Mutations in a minibinder against a BAF250 C-terminal domain protein

The target is the SWI/SNF-like complex subunit BAF250 C-terminal domain-containing protein.

Target sequence: MSISRGPGPFSSAGVECRPLPSEPGFGNARQTQHPGRHRGFDSRGSPISRLETLYSSLLRFLRDRESAVCREMTVVLLAGLAQGHSLAARAIALQERSVGDLLGFLEDSLAAVRCQQSQAGLVHEQNAPCEPASVDMMHRAARALLALAEVDESHSQFTLHESRLLDISVSPAVDSLVSQVICEVLFLIARP

Starting binder: MSEEEEEEEFSEEDEEELEFLENLLEKYIDKLERFKRIARRASGGGNSDDEIIAREEFEEFANQ

Computed backbone of the complex, before any changes:
Amino acid sequence: MSISRGPGPFSSAGVECRPLPSEPGFGNARQTQHPGRHRGFDSRGSPISRLETLYSSLLRFLRDRESAVCREMTVVLLAGLAQGHSLAARAIALQERSVGDLLGFLEDSLAAVRCQQSQAGLVHEQNAPCEPASVDMMHRAARALLALAEVDESHSQFTLHESRLLDISVSPAVDSLVSQVICEVLFLIARP
Amino acid sequence: MSEEEEEEEFSEEDEEELEFLENLLEKYIDKLERFKRIARRASGGGNSDDEIIAREEFEEFANQ
């Protein structure tokens, strides 16, 4: 019964069928007497800081492997925000997890493609019922990454993930449109 | 001290855009939460017309 192993940590923490809250790591969140927590984004914060909590919430939907639709809707939203609003691109790029979570979406989608191609016996154990995201969705995720890579402050985050970017760009499972965008990201973060 | 003037690379227009983005994000996060509850009720097979419509609504936003 490793049902909760693949998807997010407590995918059923809400209610679904998740039977137990065997959630490790919850302890320290003492809650919030400042719920808004740390500071609730009073107006004296920078615009990027005020958006940070909202983007953190949005990224949780991107990590929710039990709802492909929510993941994809989040990709569409992030891509549109990052490409259409420079303040949004900057706020998303400064989120510690944004690059990693977008790459995780691409990687999960490519794993699904490989699973379909080798449907013979090498099926993953996760009951890989996974339908890979469409090429259009993967392309949107890649373009979101490209928009984030235009933000200079993000380059250290991209460098942390450089090997993942390289693996995606050369993967035999990746569509050439997606690979081209990832290569543009690699070129951008490598400029002197 | 130049750093004490960090008061602001953000103009009035930037503050208005921040408010717009905050309101927009709150609206779409609410839609995602509602949609997630609906998809869970569909017992995981969630490939209904509601999912397609929801994706189209998010795409309209993203293209604006």

Every structure and outcome here comes from prediction, with nothing measured.

1. What happens when binder glutamate 22 goes to proline and arginine 40 to tyrosine? Glu22 touches the target's Leu54 and forms a salt bridge with its Arg50; Arg40 has no steady contact. The mutant is predicted to weaken binding. The binder shifts, and Pro22 meets the target's Arg50 and Leu51 without a charge pair. That loss, or proline's strain on the helix, may be responsible.

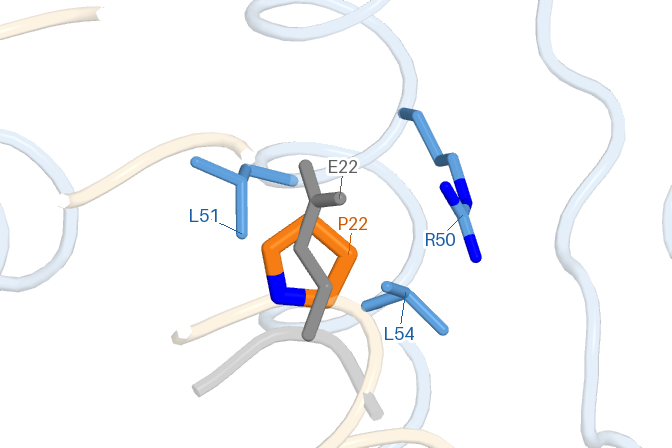
Glutamate 22 to proline near target Arg50, Leu51 and Leu54, with the old side chain gray, the new orange and target residues blue. Throughout, dashed lines are the polar contacts of just the one model drawn; only those that persist from model to model count as bonds in the text.

2. What about glutamate 26 to proline with arginine 40 to glycine? Only Glu26 makes contact, against the target's Leu54. The pair is predicted to be tolerated, but brings no gain and is not kept. Pro26 still reaches that leucine, suggesting the contact needs no charge.

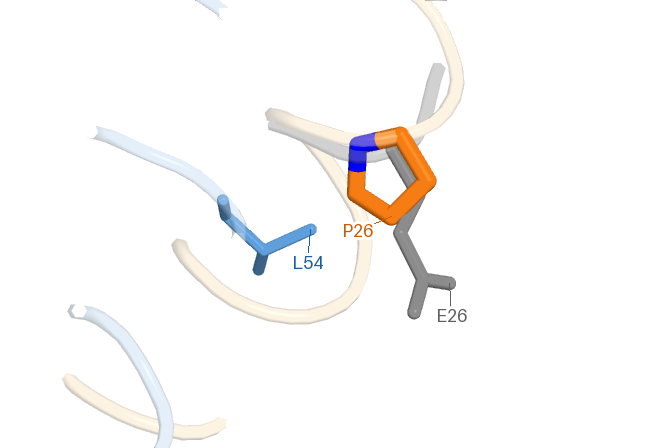
Glutamate 26 to proline beside target Leu54.

3. How does phenylalanine 20 to leucine fare alongside arginine 40 to leucine? Phe20 lies against the target's His85, while Arg40 is free. These mutations are predicted to be damaging. The binder moves, Leu20 loses the histidine and Leu40 only grazes the target's Glu66. An aromatic ring may suit His85 better.

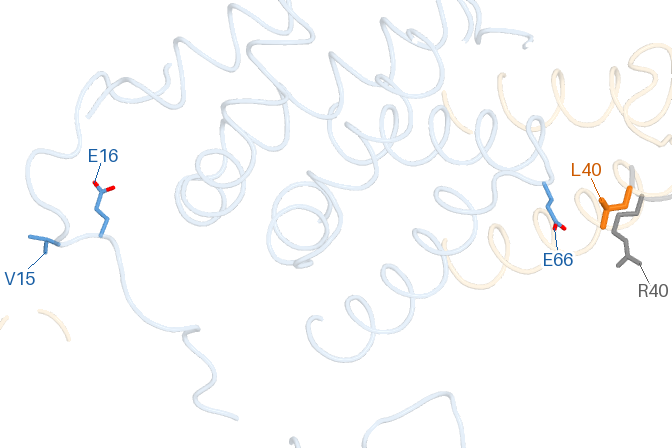
Arginine 40 to leucine, with target Val15, Glu16 and Glu66.

4. What follows from leucine 32 to tyrosine and glutamate 33 to tryptophan? Both old residues touch the target's Phe61, and Leu32 also meets its Cys70 and Met73. The mutant is predicted to strengthen binding and becomes the incumbent. Both new rings rest on Phe61, and Tyr32 hydrogen-bonds to the target's Asp64. The binder resettles, bringing its Tyr28 against target Leu58, Phe61 and Met73. Broader aromatic packing probably helps, though the credit cannot be divided.

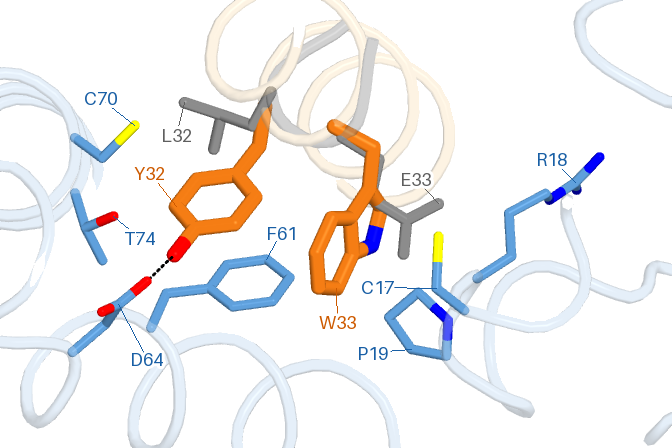
Leucine 32 to tyrosine and glutamate 33 to tryptophan around target Phe61, Asp64 and Cys70.

5. What do isoleucine 29 to leucine and arginine 55 to leucine do? Ile29 touches the target's Phe61, and Arg55, on the binder's second helix, touches target Val69. The result is predicted to be severely damaging. No reliable bound arrangement emerges, so contacts cannot explain it.

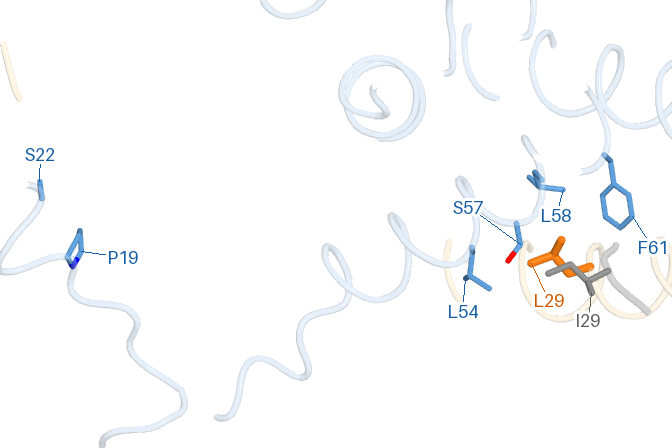
Isoleucine 29 to leucine near target Leu54, Leu58 and Phe61.

6. And leucine 18 to tyrosine with phenylalanine 35 to glutamate? Leu18 sits among the target's Pro47, Leu51 and Leu87, and Phe35 covers its Val69 and Cys70. This is predicted to weaken binding greatly, and the binder cannot be placed with confidence. A charge on that nonpolar patch is a plausible cause, but Tyr18 may contribute.

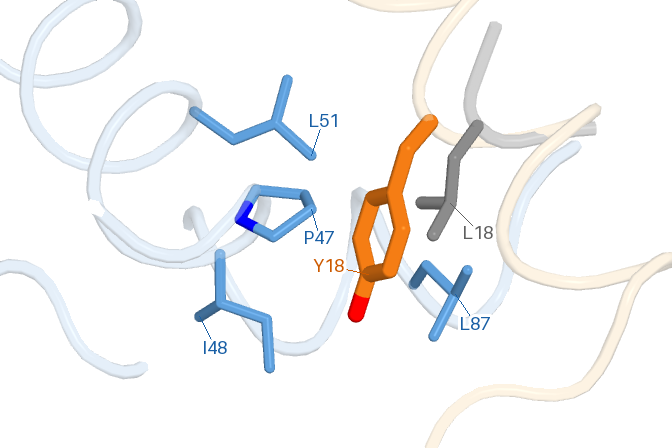
Leucine 18 to tyrosine among target Pro47, Ile48, Leu51 and Leu87.

7. What comes of leucine 18 to phenylalanine and leucine 21 to glutamine? Leu18 has the same neighbors, while Leu21 touches the target's Leu51, His85 and Ala88. The combination is predicted to be advantageous, and both mutations join the incumbent. Phe18 additionally reaches target Ile48, and Gln21 hydrogen-bonds to target Tyr55. A shift also brings binder Leu24 onto target Leu77 and Leu81. Fuller packing and a well-placed amide could each help.

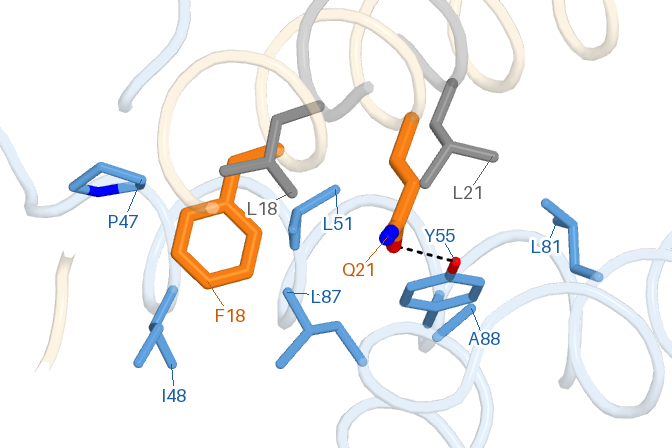
Leucine 18 to phenylalanine and leucine 21 to glutamine near target Ile48, Leu51 and Tyr55.

8. How do leucine 24 to lysine and tyrosine 28 to tryptophan compare? Leu24 touches the target's Leu77 and Leu81. Tyr28 nestles among target Leu58, Phe61, Met73, Thr74 and Leu77, hydrogen-bonding to the threonine's side chain and backbone. Predicted binding weakens sharply. The binder shifts, Lys24 loses Leu81, and Trp28 loses Phe61 and the hydrogen bonds. The missing hydroxyl and a charge beside leucines are both likely costs.

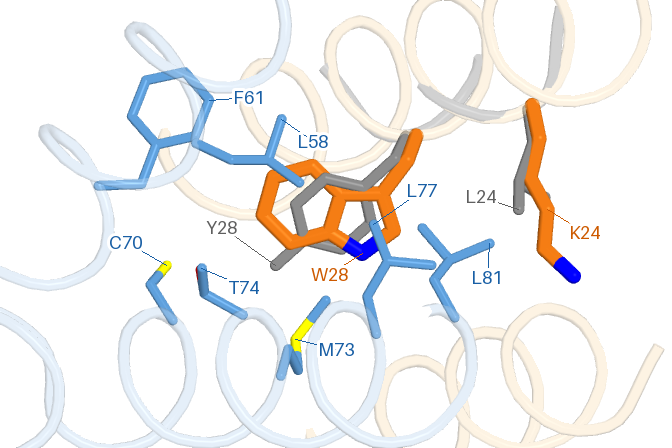
Leucine 24 to lysine and tyrosine 28 to tryptophan near target Thr74, Leu77 and Leu81.

9. What if aspartate 14 goes to tyrosine and lysine 36 to glutamine? They touch the target's Leu87 and Cys70, respectively. The mutant is predicted to be highly damaging. The modelled complex is too uncertain to show why.

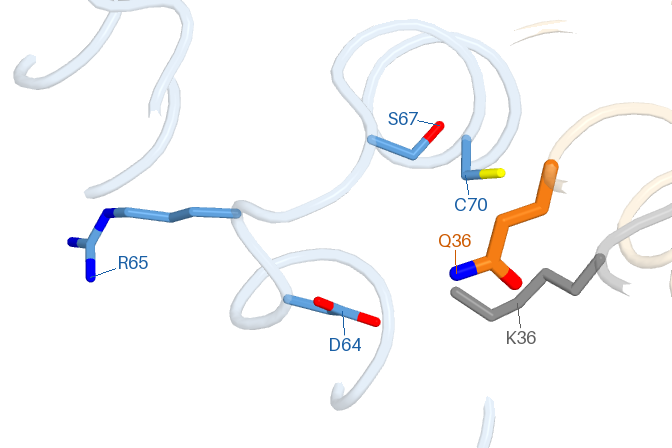
Lysine 36 to glutamine near target Asp64, Arg65, Ser67 and Cys70.

10. What is the effect of glutamate 22 to lysine with alanine 62 to arginine? Glu22 pairs with the target's Arg50 and touches its Leu54; Ala62 meets its Met73. The pair is predicted to weaken binding substantially. In a shifted complex, Lys22 keeps only Leu54 and Arg62 has no steady partner. As with proline here, the salt bridge disappears, and Arg50 may now repel the lysine.

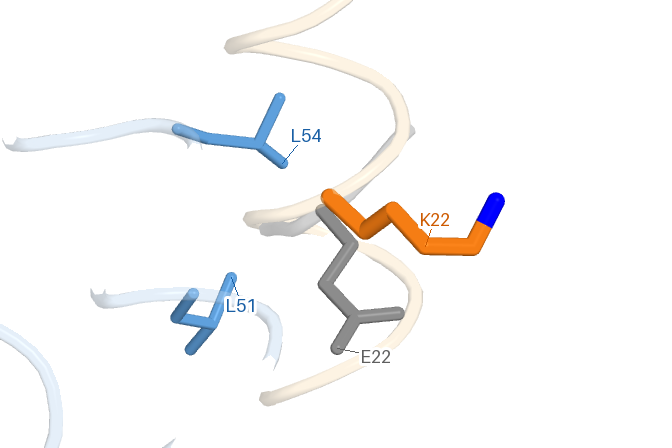
Glutamate 22 to lysine near target Leu51 and Leu54.

11. Where do phenylalanine 10 to leucine and isoleucine 29 to phenylalanine lead? Phe10, in a loop, touches the target's Ile48, and Ile29 its Leu58 and Phe61. They are predicted to be damaging. Leu10 trades Ile48 for target Pro47. Phe29 adds target Leu54 and Ser57, but binder Leu25 loses Leu58, so the ring may crowd its neighbor.

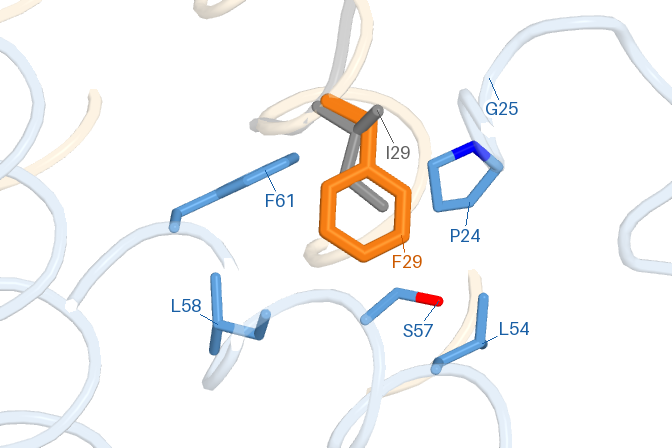
Isoleucine 29 to phenylalanine beside target Leu54, Ser57, Leu58 and Phe61.

12. How about aspartate 14 to arginine and phenylalanine 35 to leucine? Asp14 touches the target's Leu87, and Phe35 its Val69 and Cys70. A large weakening of binding is predicted. The binder moves, Arg14 merely brushes Leu87, and Leu35 leaves both partners for target Met73. Leucine may be too small for the patch, though the charge reversal could also matter.

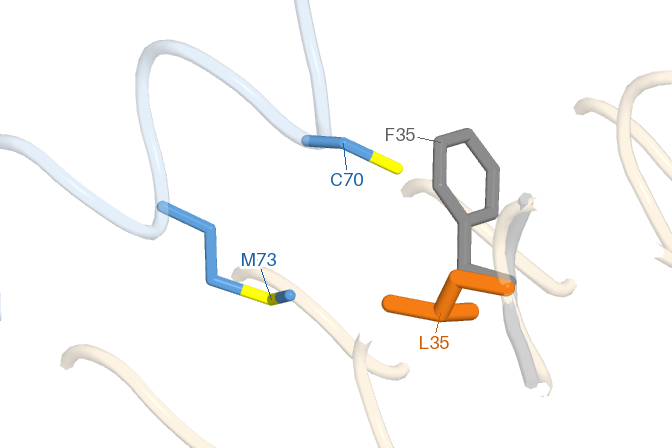
Phenylalanine 35 to leucine near target Cys70 and Met73.

13. What results from glutamate 7 to aspartate, phenylalanine 20 to tyrosine and serine 43 to glutamine? None of the three steadily touches the target in the incumbent. The mutant is predicted to strengthen binding, and all three are carried forward. Only Tyr20 gains a contact, with the target's His85, making it the likeliest contributor, although it is not tested alone.

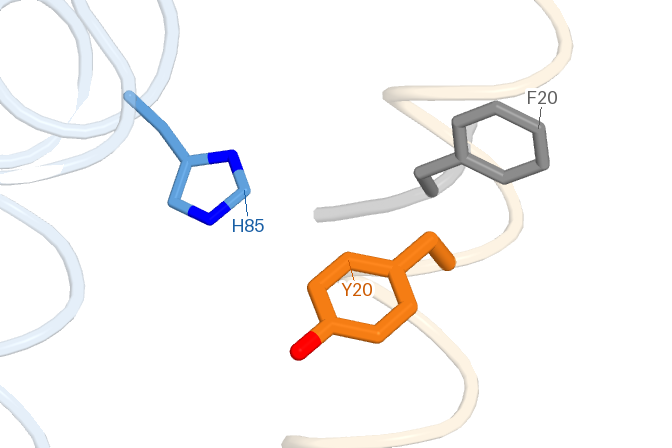
Phenylalanine 20 to tyrosine beside target His85.

14. What happens with glutamate 9 to glycine and tyrosine 32 to leucine? Glu9 has no steady partner; Tyr32 touches the target's Phe61 and Cys70 and hydrogen-bonds to its Asp64. This is predicted to be very damaging. Leu32 cannot make that bond, and the binder shifts, pulling its Tyr28 off target Leu58 and Phe61. Tyr32 may help seat the helix, though Gly9 could share the blame.

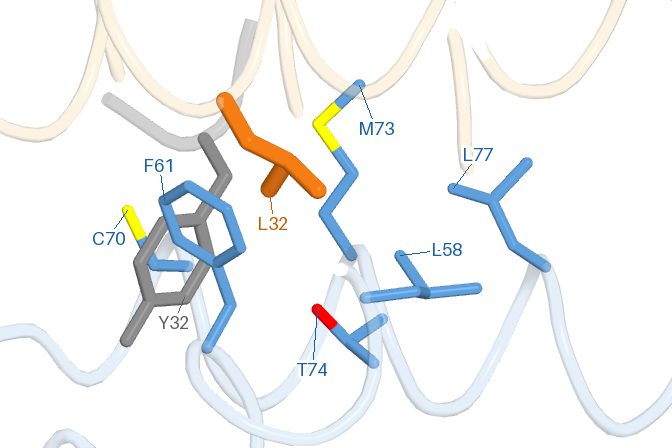
Tyrosine 32 to leucine near target Phe61, Cys70 and Met73.

15. And glutamate 9 to glycine with tyrosine 28 to tryptophan? Glu9 is free, while Tyr28 occupies its hydrophobic site, bonded to the target's Thr74. The mutant is predicted to weaken binding markedly. After a shift, Trp28 retains only target Met73 and Leu77. Both Trp28 mutants lose the hydrogen bonds, suggesting that tyrosine's size and hydroxyl matter.

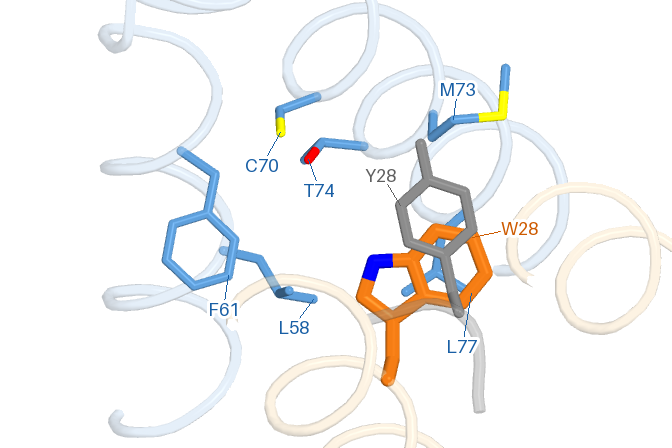
Tyrosine 28 to tryptophan near target Met73, Thr74 and Leu77.

16. What do phenylalanine 35 to leucine and alanine 39 to glycine bring? Phe35 covers the target's Val69 and Cys70, and Ala39 makes no steady contact. The outcome is predicted to be strongly damaging. Leu35 holds only Cys70, and glycine may loosen the helix. Every replacement of Phe35 fares badly, pointing to the ring, although each has a companion mutation.

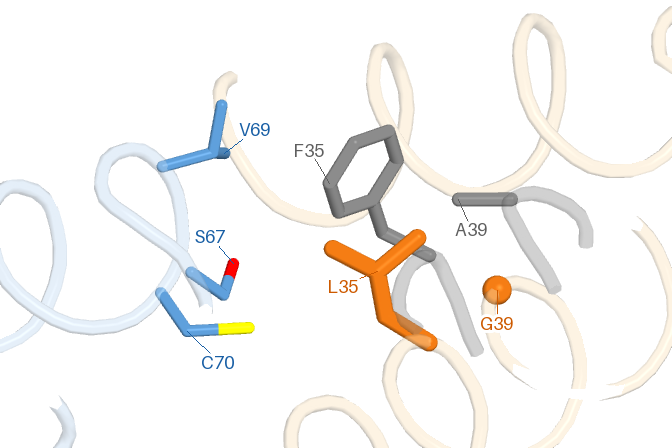
Phenylalanine 35 to leucine and alanine 39 to glycine near target Ser67, Val69 and Cys70.

The best design is mutant 13, which also carries the mutations of mutants 4 and 7. It has a confidently modelled interface and is predicted to bind far better than the start.

Final binder: MSEEEEDEEFSEEDEEEFEYQENLLEKYIDKYWRFKRIARRAQGGGNSDDEIIAREEFEEFANQ

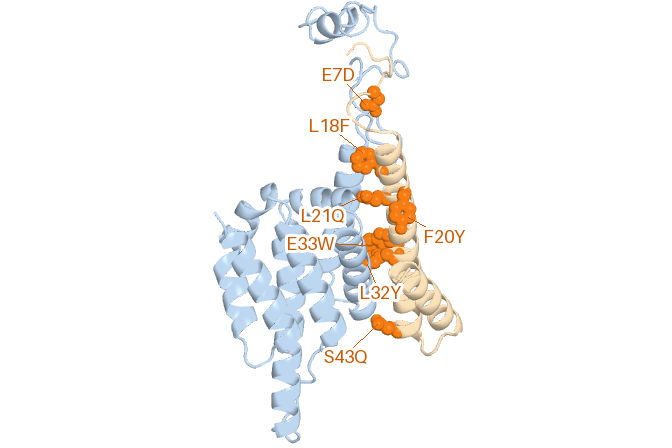
The final complex, with the target pale blue, the binder pale orange and side chains that differ from the start as orange spheres.

The predictions favor a long binder helix that lays aromatic rings along the target's nonpolar surface. Phe18 covers target Pro47, Ile48, Leu51 and Leu87, and Tyr20 meets target His85. Binder Tyr28, Ile29, Tyr32 and Trp33 surround target Phe61, while Phe35 covers target Val69 and Cys70. Binder Leu24 and Leu25 add contacts with target leucines, and Phe58 supports from the second helix.

The favored polar groups have specific partners: binder Gln21 with target Tyr55, Glu22 with Arg50, Tyr28 with Thr74, and Tyr32 with Asp64. Binder Lys36 and Arg40 also pair with the target's acidic loop at Glu66.

With the caution that mutations never come singly here, the predictions argue against losing the acid at binder position 22, putting charges at 24 or 35, enlarging 28 or 29, and trading the rings at 20, 32 or 35 for leucine.